# Designing an antibody Fv against Csm2

The target is the CRISPR system Cms protein Csm2 from Cardiobacterium hominis, possibly a single domain of it: MNVNLKDIQLQAPLQANIFSDIAARAAEDISQNKEQNKASQIRKYYDELLLWHNKIQQEQGDEARQKKYHDAAPFIQMLKAKVAYARGRKSGGKTLLDDNFVAIFNRLIDQISDPATLKNAKLFFEAMLGYRKAYETKNS

The starting binder has a heavy and a light variable domain: VH: QVQLLESGAELARPGASVKLSCKASGYDFGLFNTQWVRQRPGQGLEWIGAILPRFGIIRYSQKFKGKATLTADTSSSTASMQLSSLASEDSAVYYCARRHFRDDYWGQGTSVTVSS VL: DIQMTQSPSSLSASLGGKVTITCKANQDVGKYVAWYQHKPGKGPRLLIYYSSNLASGISSRFSGSGSGRDYSFSISNLEPEDAATYYCLQYYYYPYTFGGGTKLEIK

Structure prediction before any mutation:
């Protein structure tokens, strides 16, 4: 795996390259096999992070957002179990998700501890998807 | 192909401002950092700042805070740097660049000359 | 700000030889060090990124190594077009900072 998981740190101060070089390395790592980590299989995890981010950001004031985060945290953490289950599912003799995606996704979830780190996890995942798409159109 | 085309040479008086532009083509401009670097005559390279439009990230070297202002227009794929309160030490060649991962693209450089 | 102390400031070497340039950071930069070649009248050219990785289209005559605070860069089998000024760059934290440069002359 090209990305160093320790470089994925979502707590401020953020490394200069968190949403650029690091996300781009992660995008390459999840693109190693065309039959795994398909957009249809991974976008739903991004959509769930986006959903919780949006719900929390609808609250007015830092105290209300923190309280909403605490209510959401168990469900955000459950995404690790959903990814583990999808890692065990197969289509065409290959699992839907590979070890690289699971490792990167678990690292993102492990870094979430408040509304700010949730936002950063969502941004990292968004950047990773954006670089992957940019690489696919160049190579198709 | 990726290309960065910088605006033409500038001649300015002390105290004036100039705006340098960097037109990008061949890539999704807003998803990539645009860096600004200068080289004064006989000196090394100096990093000025960077802008990453998609995520709203703008950063400056401490030396250039208040001197340089970075903007980007994603509809025209153009990064701009305004240099204010020009002094003779601001005479330099100014580069824009897209550095991303293993790939590197630079503009041709814009000469700025500040003289009385 | 992270300081990059680059040495030597100048070198002279023979065709076919090998040179090594070093950069020392005043704090850990996590291998986020790049090496650039710069010739008069041209934009800089990326040679090495992430301490040791060759940039796209760059000859394996160029190499880099290092971790933590200490980084080195080498050119083997020197050719006339290698005459240039070389810079290290840390890009771990903003602001990015260049080393002072090394001017290489080929005899």
């Amino acid at each position: 795996m090209n990305v160093n998981l320790k470089d994925i740190q979502l707590q401020a101060p953020l490394q200069a390259n968190i949403f650029s070089d690091i996300a781009a390395r992660a995008a390459e790592d999840i693109s190693q096999n065309k039959e795994q980590n398909k957009a249809s299989q991974i976008r739903k995890y991004y959509d769930e992070l986006l959903l919780w981010h949006n719900k929390i950001q609808q609250e007015q004031g830092d105290e209300a957002r923190q309280k909403k985060y605490h209510d959401a945290a168990p469900f955000i953490q459950m995404l690790k179990a959903k990814v583990a289950y999808a890692r065990g599912r197969k289509s065409g003799g290959k699992t839907l998700l590979d070890d690289n995606f699971v490792a990167i996704f678990n690292r993102l979830i492990d870094q979430i501890s408040d509304p700010a780190t949730l936002k950063n996890a969502k941004l990292f995942f968004e950047a990773m998807l954006g670089y992957r798409k940019a690489y696919e159109t160049k190579n198709s | 192909q990726v290309q960065l085309l910088e605006s033409g040479a500038e001649l300015a008086r002390p105290g004036a401002s100039v705006k340098l532009s960097c037109k990008a083509s061949g890539y999704d401009f807003g998803l990539f950092n645009t860096q600004w670097v200068r080289q004064r005559p006989g000196q090394g390279l100096e990093w000025i700042g960077a802008i990453l439009p998609r995520f709203g990230i703008i950063r400056y070297s401490q030396k250039f805070k208040g001197k340089a202002t970075l903007t980007a227009d994603t509809s025209s794929s153009t990064a701009s740097m305004q240099l204010s309160s020009l002094a003779s030490e601001d005479s330099a060649v100014y580069y824009c660049a897209r550095r991303h991962f293993r790939d590197d693209y630079w503009g041709q450089g814009t000469s700025v000359t500040v003289s009385s | 700000d992270i300081q990059m102390t680059q040495s030597p400031s100048s070198l002279s070497a023979s065709l076919g030889g090998k040179v090594t340039i070093t950069c020392k950071a005043n704090q850990d930069v996590g291998k986020y060090v790049a090496w650039y070649q710069h010739k008069p009248g041209k934009g800089p050219r990326l040679l090495i990124y992430y301490s040791s990785n060759l940039a796209s289209g760059i000859s394996s005559r160029f190499s880099g190594s290092g971790s933590g605070r200490d980084y080195s860069f080498s050119i083997s089998n020197l050719e006339p077009e290698d005459a240039a000024t070389y810079y290290c760059l840390q890009y771990y934290y903003y602001p990015y900072t260049f080393g002072g440069g090394t001017k290489l002359e080929i005899k």

The site spans target helix residues, including D7, F19 to E28 and L123 to Y135, and a loop at Q15 to N17. At the start, the heavy chain mainly meets the helices, while the light chain covers the loop and reaches D7 and R25.

Numbering is sequential along each chain. Binder residues are marked heavy or light, and unmarked residues are the target's. Each step modifies the baseline, the best design so far. All structures and binding outcomes here are computed, not measured.

## Step 1

Q: What follows from heavy L31→I + R54→P + F55→I?

A: Binding is predicted to weaken greatly, so the baseline stays. Heavy L31 originally lies against G130 and Y131, heavy F55 covers E126 and A127, and heavy R54 has no steady partner. The variant cannot be placed with confidence. Proline may distort CDR-H2, but no single replacement can be blamed.

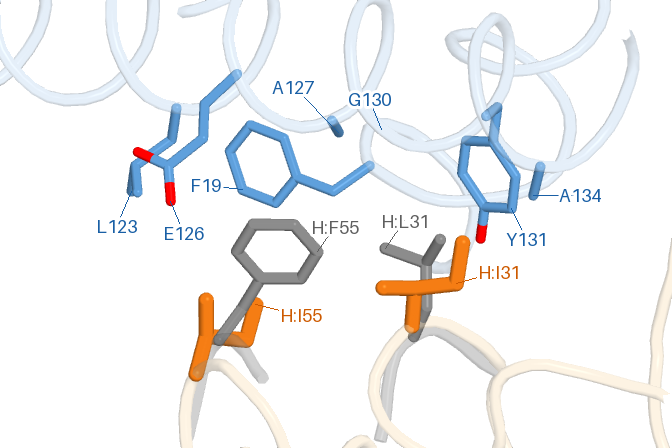
Heavy L31→I + F55→I near E126, A127, G130 and Y131, with old side chains gray, new ones orange and target residues blue. The close-ups each come from a single predicted structure, whose polar contacts are dashed; only those that persist from model to model count as bonds in the text.

## Step 2

Q: How does light Y50→T + Y93→I + Y96→T fare?

A: It ranks far lower and is dropped. Light T50 loses R25, light I93 trades L14 and Q15 for P13, and light T96 only grazes A16, without the tyrosine's hydrogen bond to N17. Elsewhere, the heavy R99 salt bridge to D21 and the light Y91 backbone bond to N17 disappear. Shrinking three rings at once probably loosens the wider interface.

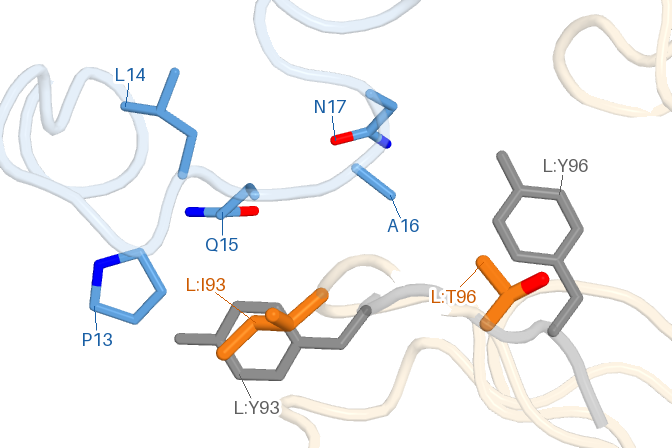
Light Y93→I + Y96→T beside target residues P13 to N17.

## Step 3

Q: What happens with heavy F32→K + F55→W + light Y92→Q?

A: Predicted binding weakens sharply, and the baseline holds. The replacements put a charge where heavy F32 meets Y131, enlarge the ring over A127, and remove the light Y92 ring from Q15. Any of these might be costly, but no reliable pose emerges to show which.

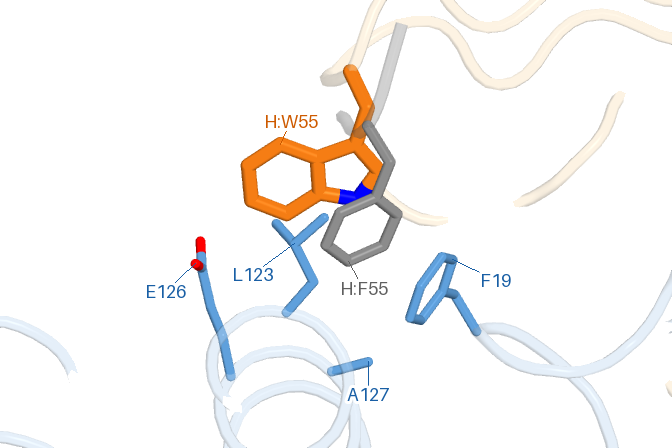
Heavy F55→W near F19, L123, E126 and A127, with the variant laid onto the earlier design's pose.

## Step 4

Q: What does heavy R102→H do?

A: The design ranks lower and is set aside. The arginine in CDR-H3 forms a salt bridge with E28, whereas histidine, shorter and mostly neutral, finds no lasting partner. Heavy F101 gains contact with A24, apparently too little to replace the charge pair.

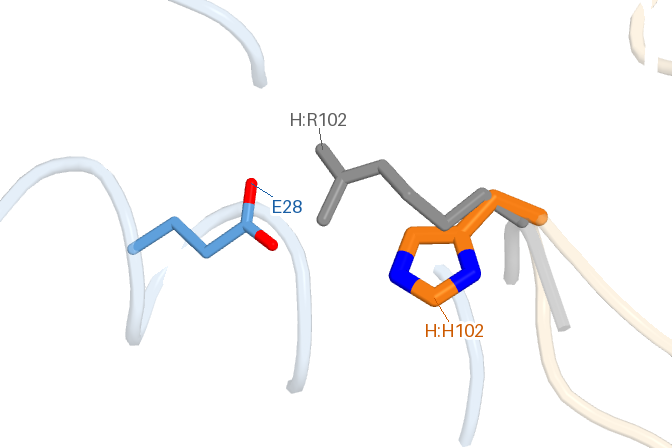
Heavy R102→H beside target E28.

## Step 5

Q: Where does heavy L31→I + light Y50→P + Y91→L rank?

A: Far lower, leaving the baseline unchanged. Heavy I31 keeps its packing and backbone bond with Y131 but leaves G130. Light P50 hardly reaches R25, and light L91 keeps the backbone bond to N17 without packing against it. Light Y32 also loses I22. The surviving backbone bonds seem unable to make up for lost side-chain coverage.

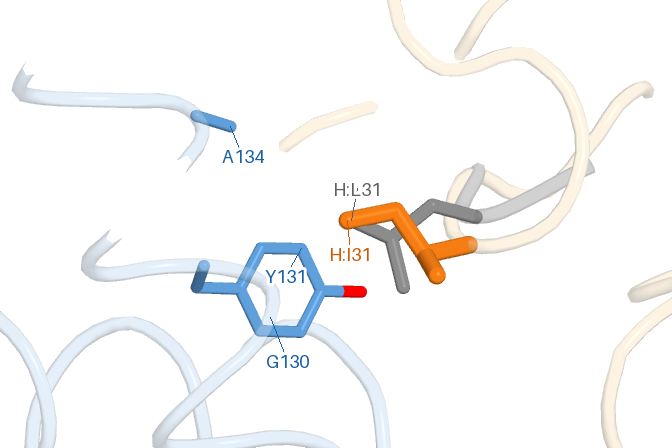
Heavy L31→I near G130, Y131 and A134.

## Step 6

Q: What is the effect of heavy F32→L?

A: It is predicted to weaken binding greatly and is discarded. Leucine still touches Y131, but neighboring heavy L31 stops packing there, and light Y32 stops packing on D7 and I22. The flat ring may therefore brace CDR-H1 and help seat the whole Fv, which hydrophobicity alone does not achieve.

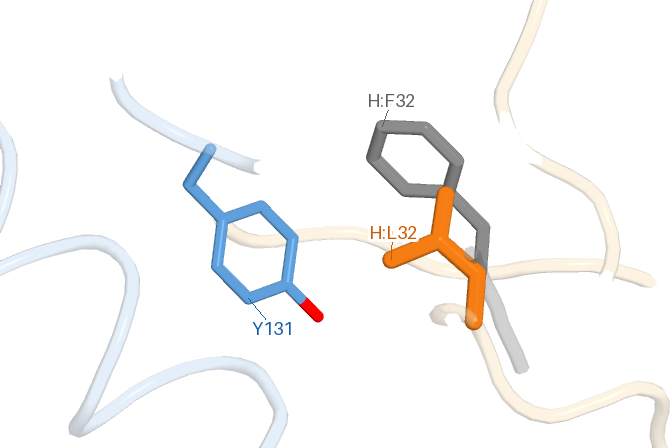
Heavy F32→L beside target Y131.

## Step 7

Q: How does heavy R99→D compare with the baseline?

A: It ranks far lower and is not kept. The salt bridge to D21 vanishes, and heavy F101 loses its hold on D21, R25 and E28. An acid near D21 probably repels it, displacing CDR-H3 from the helix.

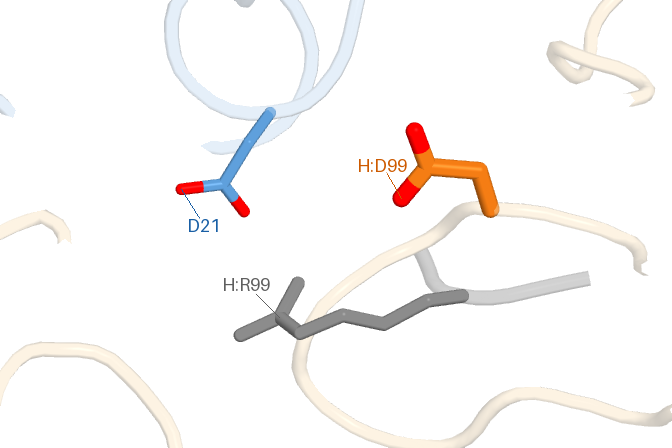
Heavy R99→D beside target D21.

## Step 8

Q: What comes of heavy F101→Y?

A: This is predicted to strengthen binding and becomes the baseline. Tyrosine retains the backbone bond to D21 and the packing on R25 and E28, while adding contact with A24 and a hydrogen bond to E28. The likely benefit is a hydroxyl that serves the acidic residue without sacrificing the ring.

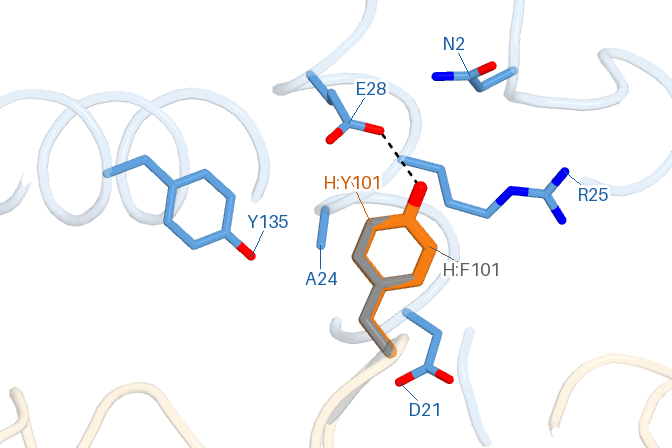
Heavy F101→Y among D21, A24, R25 and E28.

## Step 9

Q: How does heavy H100→W + light Y93→I + Y96→H fare?

A: The variant ranks far lower and is dropped. In the baseline, heavy H100 sits against S20 and Y131 and hydrogen-bonds to Y135, while the two light tyrosines line the loop from L14 to N17. Tryptophan might crowd the space between the helices, but the pose is too uncertain to tell.

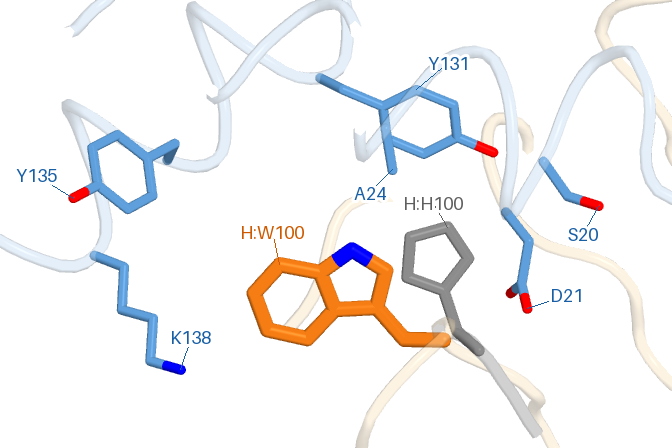
Heavy H100→W near S20, Y131 and Y135.

## Step 10

Q: What follows from heavy Y101→E + light Y93→V + Y94→L?

A: Predicted binding weakens greatly, so heavy Y101 stays. Glutamate replaces a well-packed ring with a negative charge near D21 and E28, and the light replacements take rings away from L14, Q15 and A16. Repulsion is plausible, though there is no dependable pose to confirm it.

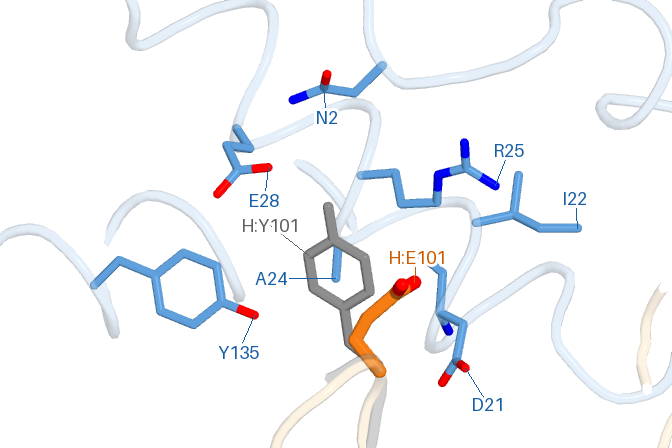
Heavy Y101→E near D21, R25 and E28, with the variant laid onto the earlier design's pose.

## Step 11

Q: What happens with heavy I57→L + light Y92→S + Y93→I?

A: It ranks lower, and the baseline stands. Heavy L57 touches F19 as isoleucine does. Light S92 preserves the backbone-to-backbone bond with A16 but loses Q15, and light I93 gives up L14 and Q15 for a faint touch on A16. Uncovering Q15 at both positions may explain the decline.

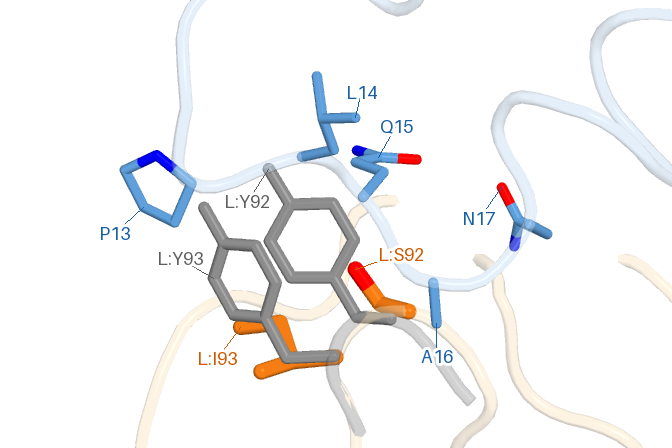
Light Y92→S + Y93→I beside L14, Q15 and A16.

## Step 12

Q: Where does heavy H100→F + light Y92→N + Y93→K rank?

A: It ranks far lower and is left behind. Heavy F100 lies against A24, Y131 and Y135, but loses S20 and cannot form the hydrogen bond to Y135. Light N92 loses Q15 and the backbone bond to A16, and light K93 has no steady contact. New contacts elsewhere, including a heavy D103 salt bridge to K138, suggest a shifted fit that does not repay these losses.

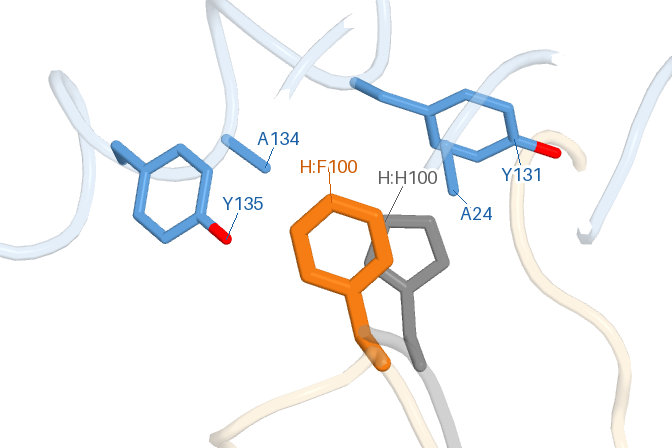
Heavy H100→F near A24, Y131 and Y135, with the old binder laid onto the new pose.

## Step 13

Q: What does heavy L52→F + light Y32→N + Y94→F do?

A: The combination ranks higher, and all three replacements enter the baseline. Heavy L52 only brushes F19, whereas phenylalanine settles against F19 and S20. Neighboring heavy F55 gains F19 and L123 while leaving E126. Light N32 exchanges contacts with D7, Q15 and I22 for a hydrogen bond to N17, as light Y91 loses its own bond there. Light F94 still covers A16. A fuller hydrophobic cluster around F19 may be the advantage, although no replacement is tested alone.

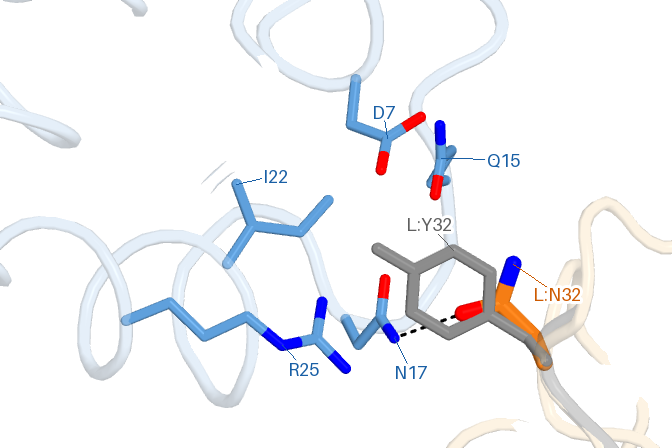
Light Y32→N among D7, Q15, N17 and I22.

## Step 14

Q: What is the effect of light G30→N + Y93→K + Y96→L?

A: Binding is predicted to strengthen, and all three are carried forward. Light N30 hydrogen-bonds to D7, where glycine makes no steady contact, and heavy I57 regains F19. Light K93 leaves L14 and Q15, and both it and light L96 only skim A16. The new bond may outweigh the lost packing. Light K93 also appears in step 12, so its own contribution is unclear.

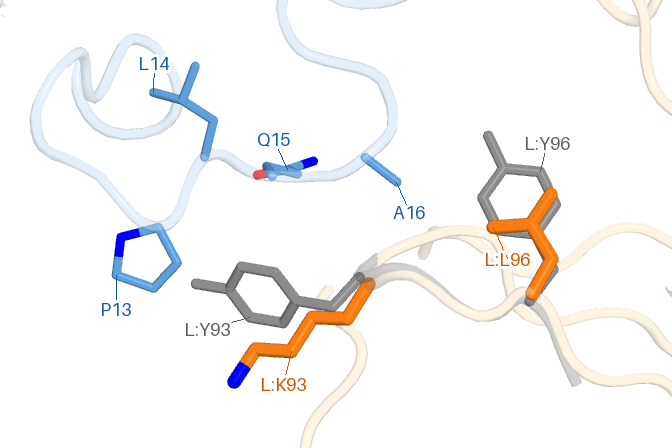
Light Y93→K + Y96→L beside target residues P13 to A16.

## Step 15

Q: How does light F94→R compare with the baseline?

A: It ranks far lower, so phenylalanine stays. The ring rests on A16, whose methyl group offers nothing to a charged side chain. The variant has no trustworthy pose, so this mismatch is an inference from the old contact.

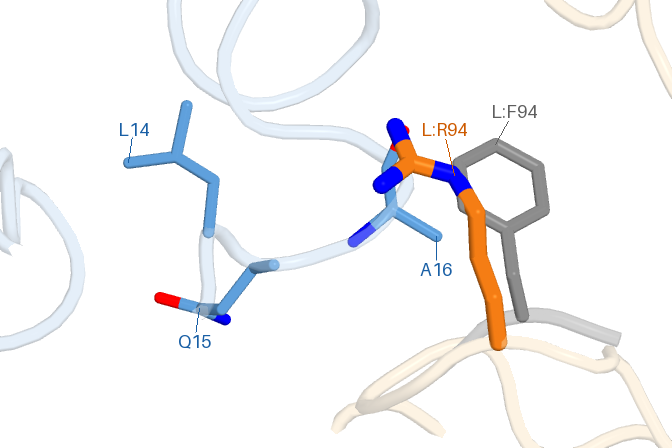
Light F94→R near L14, Q15 and A16.

## Step 16

Q: What comes of heavy F55→N?

A: The replacement is predicted to weaken binding and is not kept. Phenylalanine spans F19, L123 and A127, while asparagine makes only a glancing contact with F19. A small polar side chain probably leaves this hydrophobic patch poorly covered.

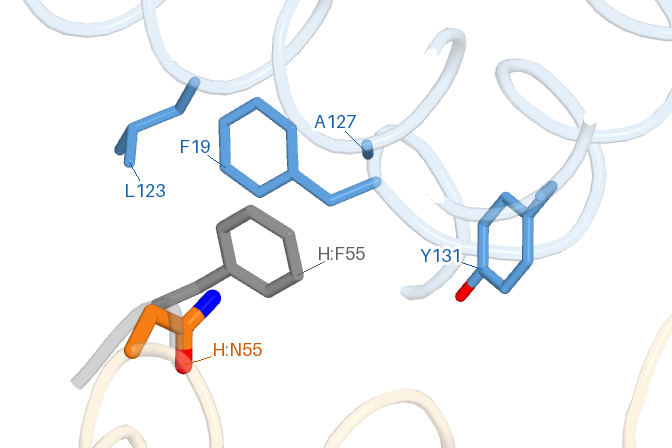
Heavy F55→N near F19, L123 and A127.

## What this target wants

The best design comes from step 14 and ranks far higher than the start, with a confidently predicted interface. It carries heavy L52→F + F101→Y + light G30→N + Y32→N + Y93→K + Y94→F + Y96→L.

Its sequence is: VH: QVQLLESGAELARPGASVKLSCKASGYDFGLFNTQWVRQRPGQGLEWIGAIFPRFGIIRYSQKFKGKATLTADTSSSTASMQLSSLASEDSAVYYCARRHYRDDYWGQGTSVTVSS VL: DIQMTQSPSSLSASLGGKVTITCKANQDVNKNVAWYQHKPGKGPRLLIYYSSNLASGISSRFSGSGSGRDYSFSISNLEPEDAATYYCLQYYKFPLTFGGGTKLEIK

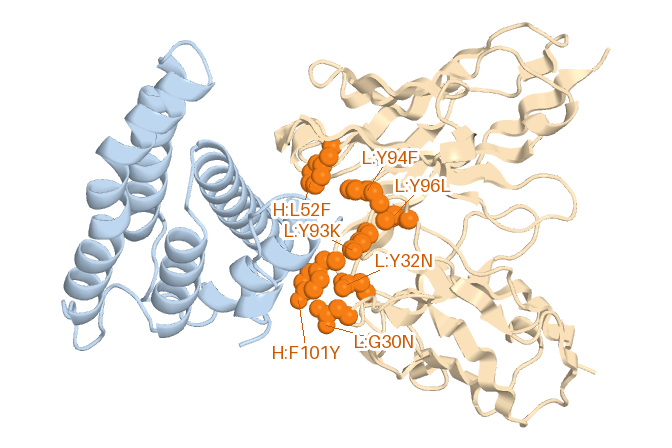
The final complex, with the target pale blue, the binder pale orange and side chains that differ from the start as orange spheres.

On the hydrophobic helix surfaces, the predictions favor close aromatic packing. Heavy F52, F55 and I57 surround F19, with heavy F55 extending to L123 and A127. Heavy L31, F32 and H100 cover Y131, and leucine is a poor substitute for the ring at heavy 32.

Near the acidic residues, they favor hydrogen-bond donors and positive charges. Heavy Y101 and R102 engage E28, heavy R54 pairs with E126, and light N30 reaches D7. Heavy R99 is much preferred to aspartate, although its salt bridge to D21 is not among the final contacts.

The light chain holds the target loop with rings, light Y91 on N17, Y92 on Q15 and F94 on A16, aided by the light N32 bond to N17 and the light Y92 backbone bond to A16. Light Y50 covers R25. Light 93 and 96 can give up their rings in at least one combination.

The predictions argue against an acid facing D21, a charge on A16, a small polar residue at heavy 55 and loss of the salt bridge to E28. Replacing heavy L31 or H100, or light Y50, Y91 or Y92, also accompanies lower rankings, but only in combinations, so those preferences are less certain.